Biochemist: The target is the bacterial addiction module toxin RelE.

Target sequence: MSFNIERTDKFSKSLKKLAKKYKNIKKDYQYLLEILNDKNHNAIQVTENIYKIRLQNSSNPKGKSSGFRVIYFFKTKADTLYLLDIFSKNEIDNVKAHKLIEMAKSCR

Starting binder: NKFEVKFSKDSLDVMRLLIDDEEIEDIKEMIQNAGGKDEKVIKEIKKLLKGRAKKKPGLSKKERKKLDDKVDDVIFEIQLIMIEMRNQ

Structure prediction before any mutation:
């Protein structure tokens, strides 16, 4: 039994912004989708049904504090994973939980 | 190939400035029927949208630059959609 993965508008805009800096990001996005389809992937729970996962940054493999952080919401009743946001470690470290909850509530 | 191609509202708004709804559906079919020729299909769609944007009358230089950038955003979303389709 599989689940759907959907991009939110915020995630899409964040990914586009990162693509201007990181030329290999489409390859990293493809890898993200492979990771998320593996139910055994390691994710940190931020709050109820909202998770954070680390994603490699192949454009900067040797950079300190390199990599991306991806926030997602898994809506169990819809069997759908909503990609909420993505950012590099160098840009943003802390995202307020209540803002993520607001984004999740706007997911169908 | 039961993957449903869905464009964001922002991408649809840009495309509707340049092409009609039938042409948008044709683009969805081109994406679904790419059959591993993703780069060729992306180039064809880009050529269509960029050509229409270049010919759109009544735009200042600044407005033309902004529209060209928005077409690039549409192409980026199409690339993401193709990645999502292949991961299915």
């Amino acid at each position: 039994m599989s689940f759907n993965i959907e991009r939110t508008d915020k995630f899409s805009k964040s990914l586009k912004k990162l693509a201007k800096k990181y030329k290999n990001i489409k390859k990293d996005y493809q890898y993200l989708l492979e990771i998320l389809n593996d139910k055994n992937h390691n994710a940190i729970q931020v709050t109820e049904n909202i998770y954070k996962i680390r994603l490699q940054n192949s454009s900067n493999p040797k950079g300190k504090s390199s990599g991306f952080r991806v926030i997602y919401f898994f809506k169990t009743k819809a069997d759908t994973l909503y990609l909420l946001d993505i950012f590099s470690k160098n840009e943003i470290d802390n995202v307020k939980a209540h803002k993520l909850i607001e984004m999740a509530k706007s997911c169908r | 190939n039961k993957f449903e191609v869905k464009f964001s509202k922002d991408s649809l708004d840009v495309m509707r400035l340049l092409i009609d709804d039938e042409e948008i559906e044709d683009i969805k079919e081109m994406i679904q029927n790419a059959g591993g020729k993703d780069e060729k299909v992306i180039k064809e769609i880009k050529k269509l949208l960029k050509g229409r944007a270049k010919k759109k009358p009544g735009l200042s230089k600044k407005e033309r630059k902004k529209l060209d950038d928005k077409v690039d955003d549409v192409i980026f979303e199409i690339q993401l959609i193709m990645i999502e389709m292949r991961n299915q």

Structural biologist: Every structure here is computed rather than measured, as is every gain, loss or unchanged result.

Biochemist: What does L80I do in the binder's fourth helix?

Structural biologist: It gives a predicted gain and becomes the parent, the design that subsequent mutations build on. Like leucine, Ile80 rests against the target's Arg7, Leu15 and Tyr29, so its branching may simply fit that patch better. Elsewhere, binder Lys6 and Asp10 gain salt bridges to target Glu6 and Lys16, while binder Asp73 switches its bridge from Lys16 to Lys20.

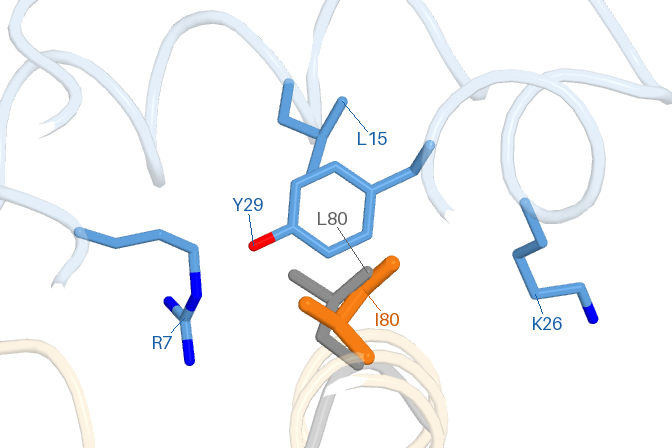
L80I, with the old side chain gray, the new one orange, and target Arg7, Leu15, Lys26 and Tyr29 blue. These views use one predicted model apiece and draw its polar contacts as dashes; only those that persist from model to model count as bonds in the text.

Biochemist: And E77D, on the same helix?

Structural biologist: That brings a predicted loss. Glu77 forms a salt bridge with target Arg7, which aspartate, one carbon shorter, hardly reaches. The charge is unchanged, so length probably matters. Binder Lys6 and Asp10 also lose their bridges.

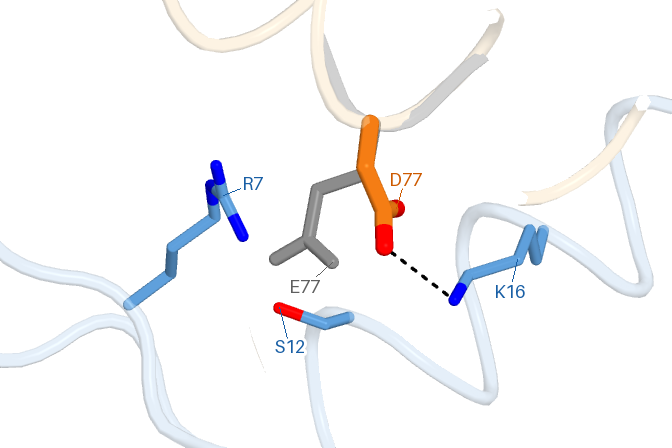
E77D beside target Arg7, Ser12 and Lys16.

Biochemist: How about K40G with F76I?

Structural biologist: The prediction is essentially unchanged, and the parent stays. Position 40, in the third helix, has no lasting target contact either way. Phe76 lies across target Leu15, Lys16, Ala19, Ile25 and Lys26, whereas isoleucine keeps only Lys16 and Ala19. New polar contacts to Lys16 from binder Ser8, Ser11 and Glu77 may compensate.

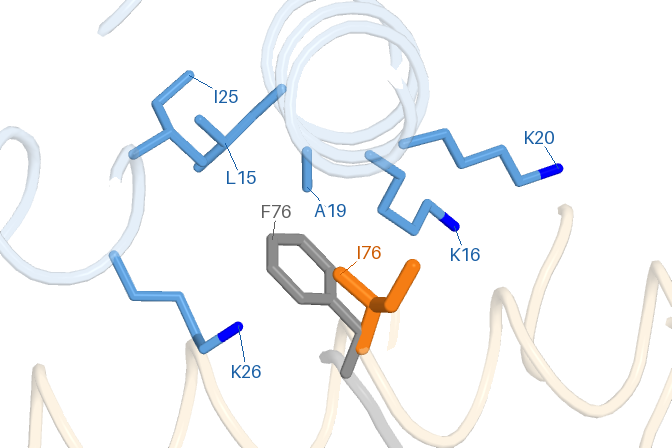
F76I among target Leu15, Lys16, Ala19, Ile25 and Lys26.

Biochemist: What happens with D10Q in the first helix?

Structural biologist: No appreciable change is predicted, so Asp10 stays. Its salt bridges to target Lys13 and Lys16 give way to a glutamine hydrogen bond with Lys16. Binder Ser8 and Ser11 also bond to that lysine, suggesting that neutral polar groups can stand in for the charge.

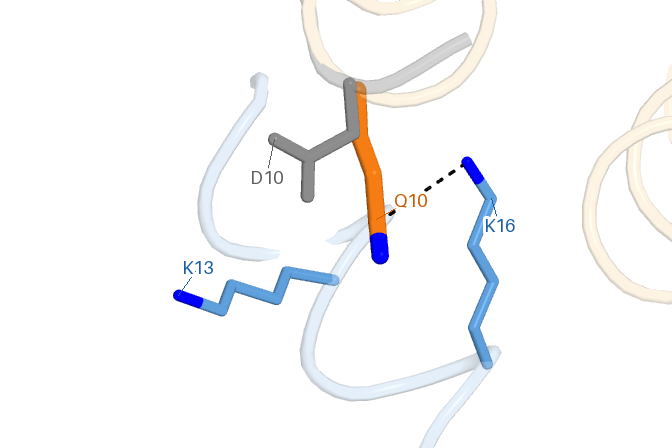
D10Q near target Lys13 and Lys16.

Biochemist: And D10W together with I83E?

Structural biologist: The predicted loss is large. Tryptophan leans on target Lys16 but cannot form Asp10's salt bridges. In the fourth helix, Ile83 touches target Lys26, Tyr29 and Gln30, while glutamate retains only Lys26. A charge may suit that site poorly, though either mutation could be responsible.

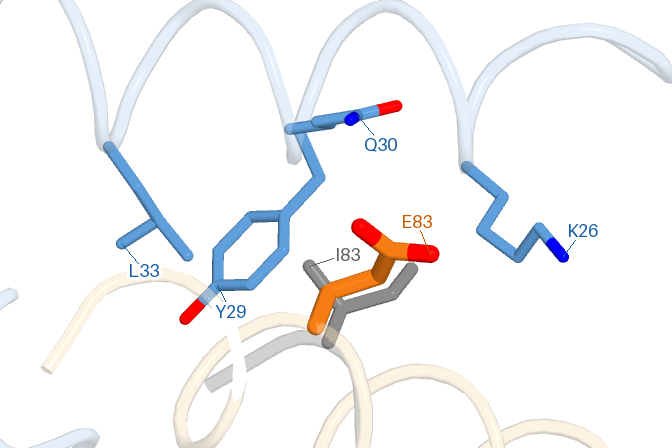
I83E facing target Lys26, Tyr29, Gln30 and Leu33.

Biochemist: What about I83Y with N87V?

Structural biologist: This pair yields a predicted loss. Tyr83 keeps target Lys26 and Gln30 but misses Tyr29. One helical turn along, Val87 still meets target Leu33 but cannot make asparagine's hydrogen bond to target Asn37. The trial doesn't separate these effects.

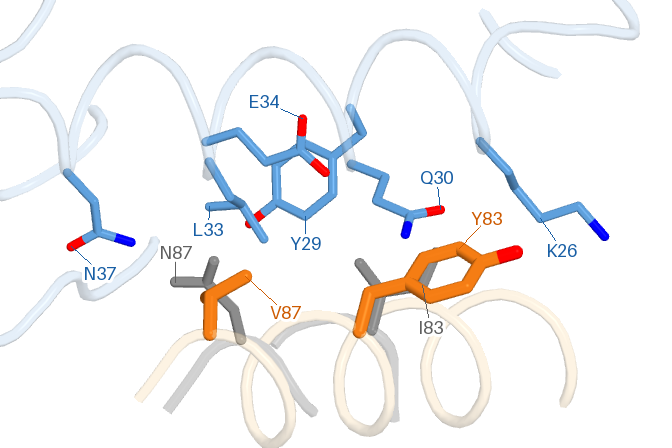
I83Y and N87V alongside target Lys26, Tyr29, Gln30, Leu33 and Asn37.

Biochemist: How do I80D and N87H fare?

Structural biologist: They produce a large predicted loss. The binder can't be placed reliably, so its new contacts are unknown. Burying aspartate where Ile80 meets target Leu15 and Tyr29 is plausibly costly, even with Arg7 nearby, but the histidine may contribute too.

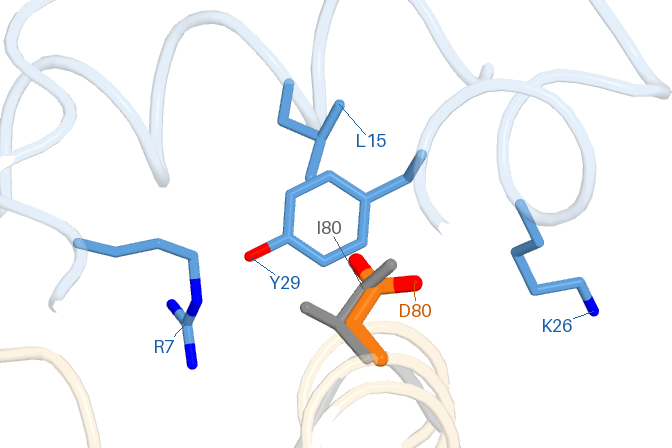
I80D laid onto the parent's pose, with target Arg7, Leu15, Lys26 and Tyr29.

Biochemist: What does I83F do alone?

Structural biologist: A large loss is predicted. Like tyrosine, phenylalanine touches target Lys26 and Gln30 but not Tyr29. Being hydrophobic is apparently not enough, and a ring may fit worse than compact isoleucine. The contacts don't explain why the tyrosine pair suffers less.

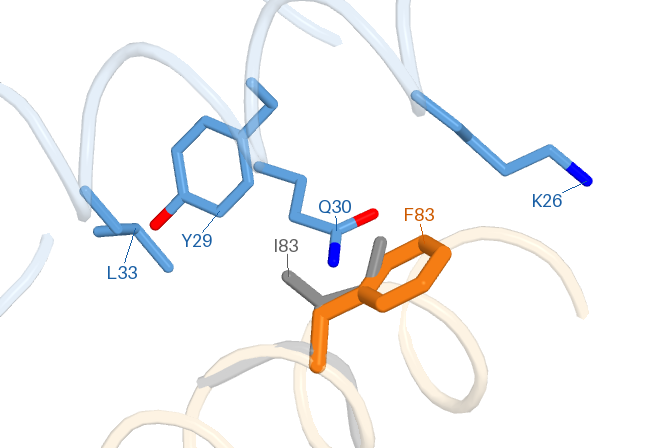
I83F beside target Lys26, Tyr29, Gln30 and Leu33.

Biochemist: And I81H, also in the fourth helix?

Structural biologist: It comes out as a predicted loss. Ile81 only grazes target Arg7, while histidine hydrogen-bonds to it, and the binder's N-terminus picks up contacts too. However, binder Glu84 stops packing against Arg7, and the salt bridges to target Glu6 and Lys13 disappear. The new bond may come at the expense of a better arrangement.

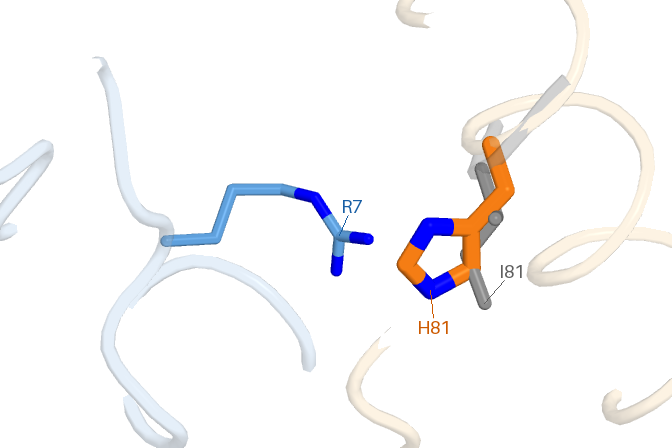
I81H next to target Arg7.

Biochemist: What comes of I83R plus N87K?

Structural biologist: A large predicted loss. There is no trustworthy model of this complex. The parent's residues cover target Lys26, Tyr29, Gln30 and Leu33, and long, positive side chains probably suit that partly hydrophobic stretch of a lysine-rich surface badly. Neither mutation can be singled out.

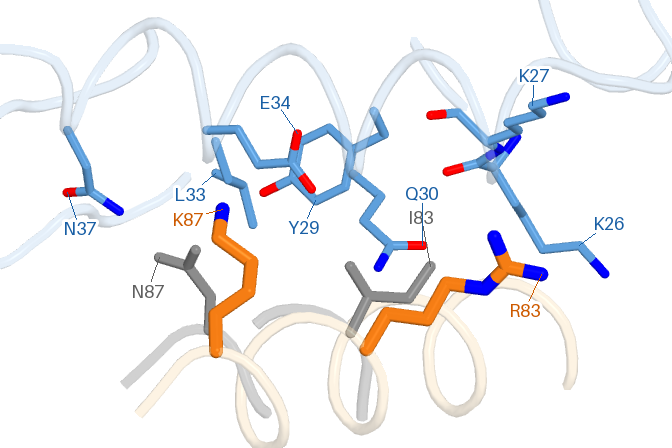
I83R and N87K superimposed on the parent's pose, near target Lys26, Tyr29, Gln30, Leu33 and Asn37.

Biochemist: And Q79E with N87S?

Structural biologist: These are predicted to be about neutral, and neither is kept. Position 79, in the fourth helix, stays against target Lys26, exchanging a hydrogen bond for a salt bridge. Ser87 keeps target Leu33 but drops the bond to Asn37. The effects may both be small, or they may cancel.

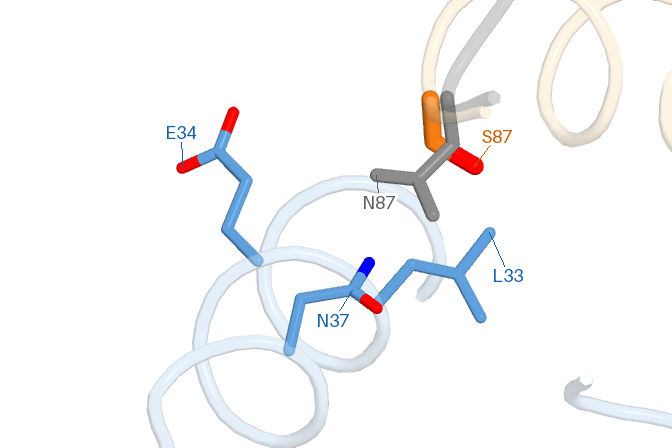
N87S near target Leu33, Glu34 and Asn37.

Biochemist: What about L48F in the third helix?

Structural biologist: The result is a predicted gain, making this the new parent. Neither side chain has a persistent target contact, and binder Gln79 loses its hydrogen bond to target Lys26. The contacts don't account for the gain, though phenylalanine might improve packing within the binder.

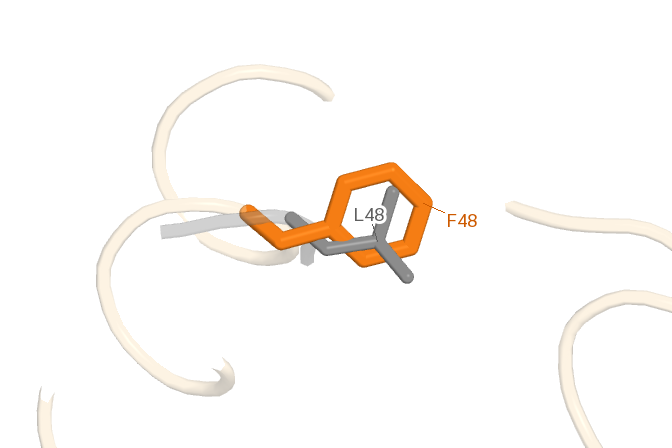
L48F, with no target residue close enough to be drawn.

Biochemist: How does E84R compare with that parent?

Structural biologist: It shows a large predicted loss. Glu84, in the fourth helix, lies against target Arg7 and Tyr29, forming a salt bridge with the first and a hydrogen bond with the second. The variant has no dependable pose, but reversing the charge presumably turns attraction to Arg7 into repulsion.

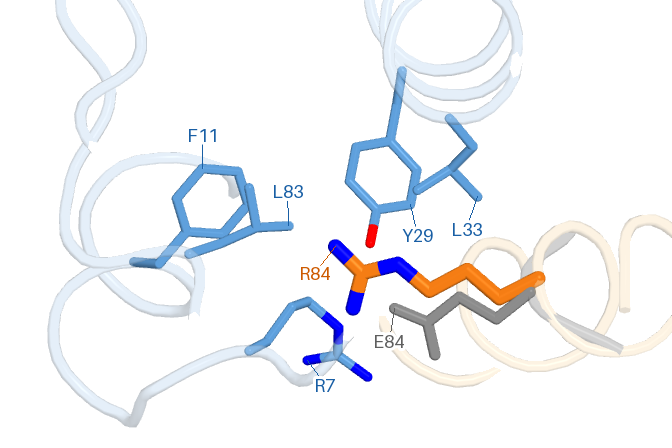
E84R laid onto the parent's pose, with target Arg7, Phe11, Tyr29 and Leu33.

Biochemist: And D73E combined with I81H?

Structural biologist: Together they incur a large predicted loss. In the fourth helix, Glu73 bridges to target Lys16 instead of Lys20, while His81 merely brushes target Arg7. Binder Asp10 loses both salt bridges, and binder Lys9 loses its backbone hydrogen bond to target Asp9. Since I81H alone is unfavorable in the earlier parent, D73E can't be assigned all the blame.

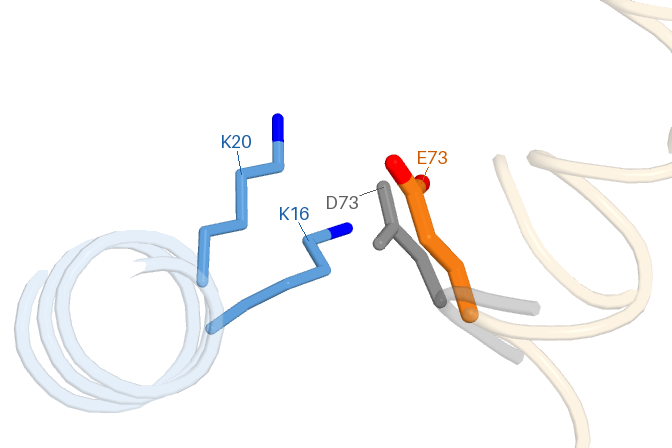
D73E beside target Lys16 and Lys20.

Biochemist: What does E84D do?

Structural biologist: Here too the predicted loss is large. Aspartate keeps the salt bridge to target Arg7 and the contacts with Tyr29, but no longer packs against Arg7. Binder Glu77 loses its own bridge to Arg7, and the first helix loses bonds to target Asp9 and Lys13. Perhaps the shorter side chain holds its partners only by shifting the surrounding interface.

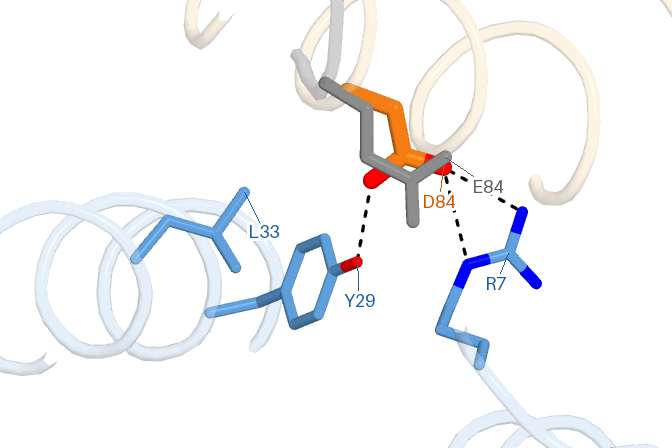
E84D facing target Arg7, Tyr29 and Leu33.

Biochemist: How about D20S with R86K?

Structural biologist: That pair gives a predicted gain, and both are kept. Position 20 sits in a loop with no stable target contact before or after. Arg86, in the fourth helix, skims target Gln30, while lysine makes no lasting contact. The interface doesn't explain the gain. Binder Ile83 even loses touch with target Tyr29, so that contact alone is unlikely to explain the earlier results at position 83.

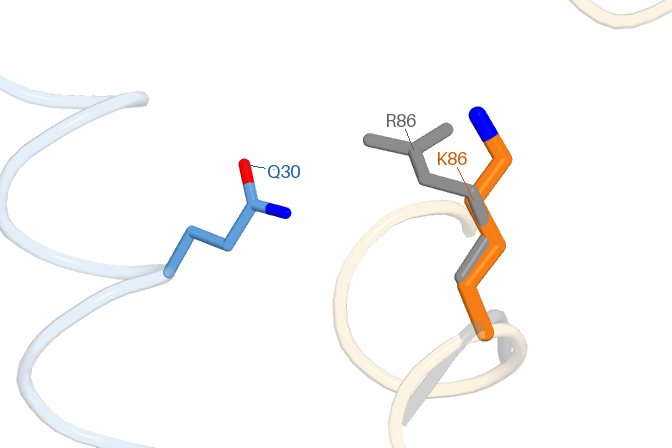
R86K near target Gln30.

Biochemist: Which design ranks best overall?

Structural biologist: The one carrying L80I, L48F, D20S and R86K, a large predicted gain over the start with a confidently modelled interface.

Its sequence: NKFEVKFSKDSLDVMRLLISDEEIEDIKEMIQNAGGKDEKVIKEIKKFLKGRAKKKPGLSKKERKKLDDKVDDVIFEIQIIMIEMKNQ

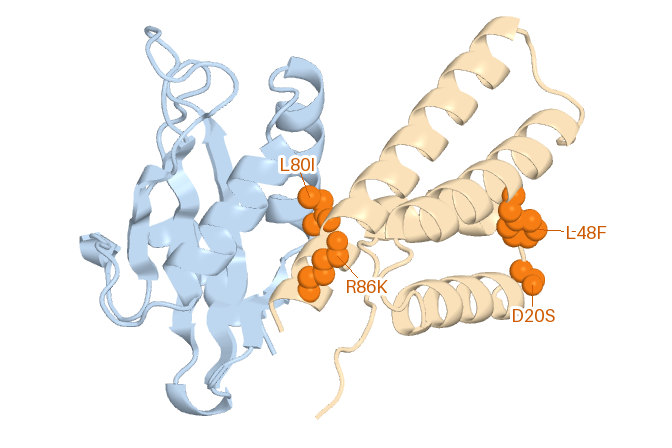
The final complex, with the target pale blue, the binder pale orange and side chains that differ from the start as orange spheres.

Biochemist: So what does this target want from a binder?

Structural biologist: The predictions favor a helix with a hydrophobic face bordered by acids. On the binder, they prefer isoleucine at 80, against target Arg7, Leu15 and Tyr29, and at 83, against target Lys26 and Gln30. Positions 77 and especially 84 do best with glutamate's full reach toward target Arg7.

Binder Phe76 covers a broad patch, though isoleucine is tolerated in a paired trial. Binder Asp73 and Asp10 pair with target lysines, and positions 10, 79 and 87 appear to accept some other polar side chains. Away from the interface, Phe48 and the combination of Ser20 and Lys86 are favored.

The predictions argue against shortening either glutamate, reversing the charge at 84, or placing histidine at 81 or an aromatic ring at 83. Charges at 80 and 83 also look unfavorable, although that evidence comes only from paired mutations.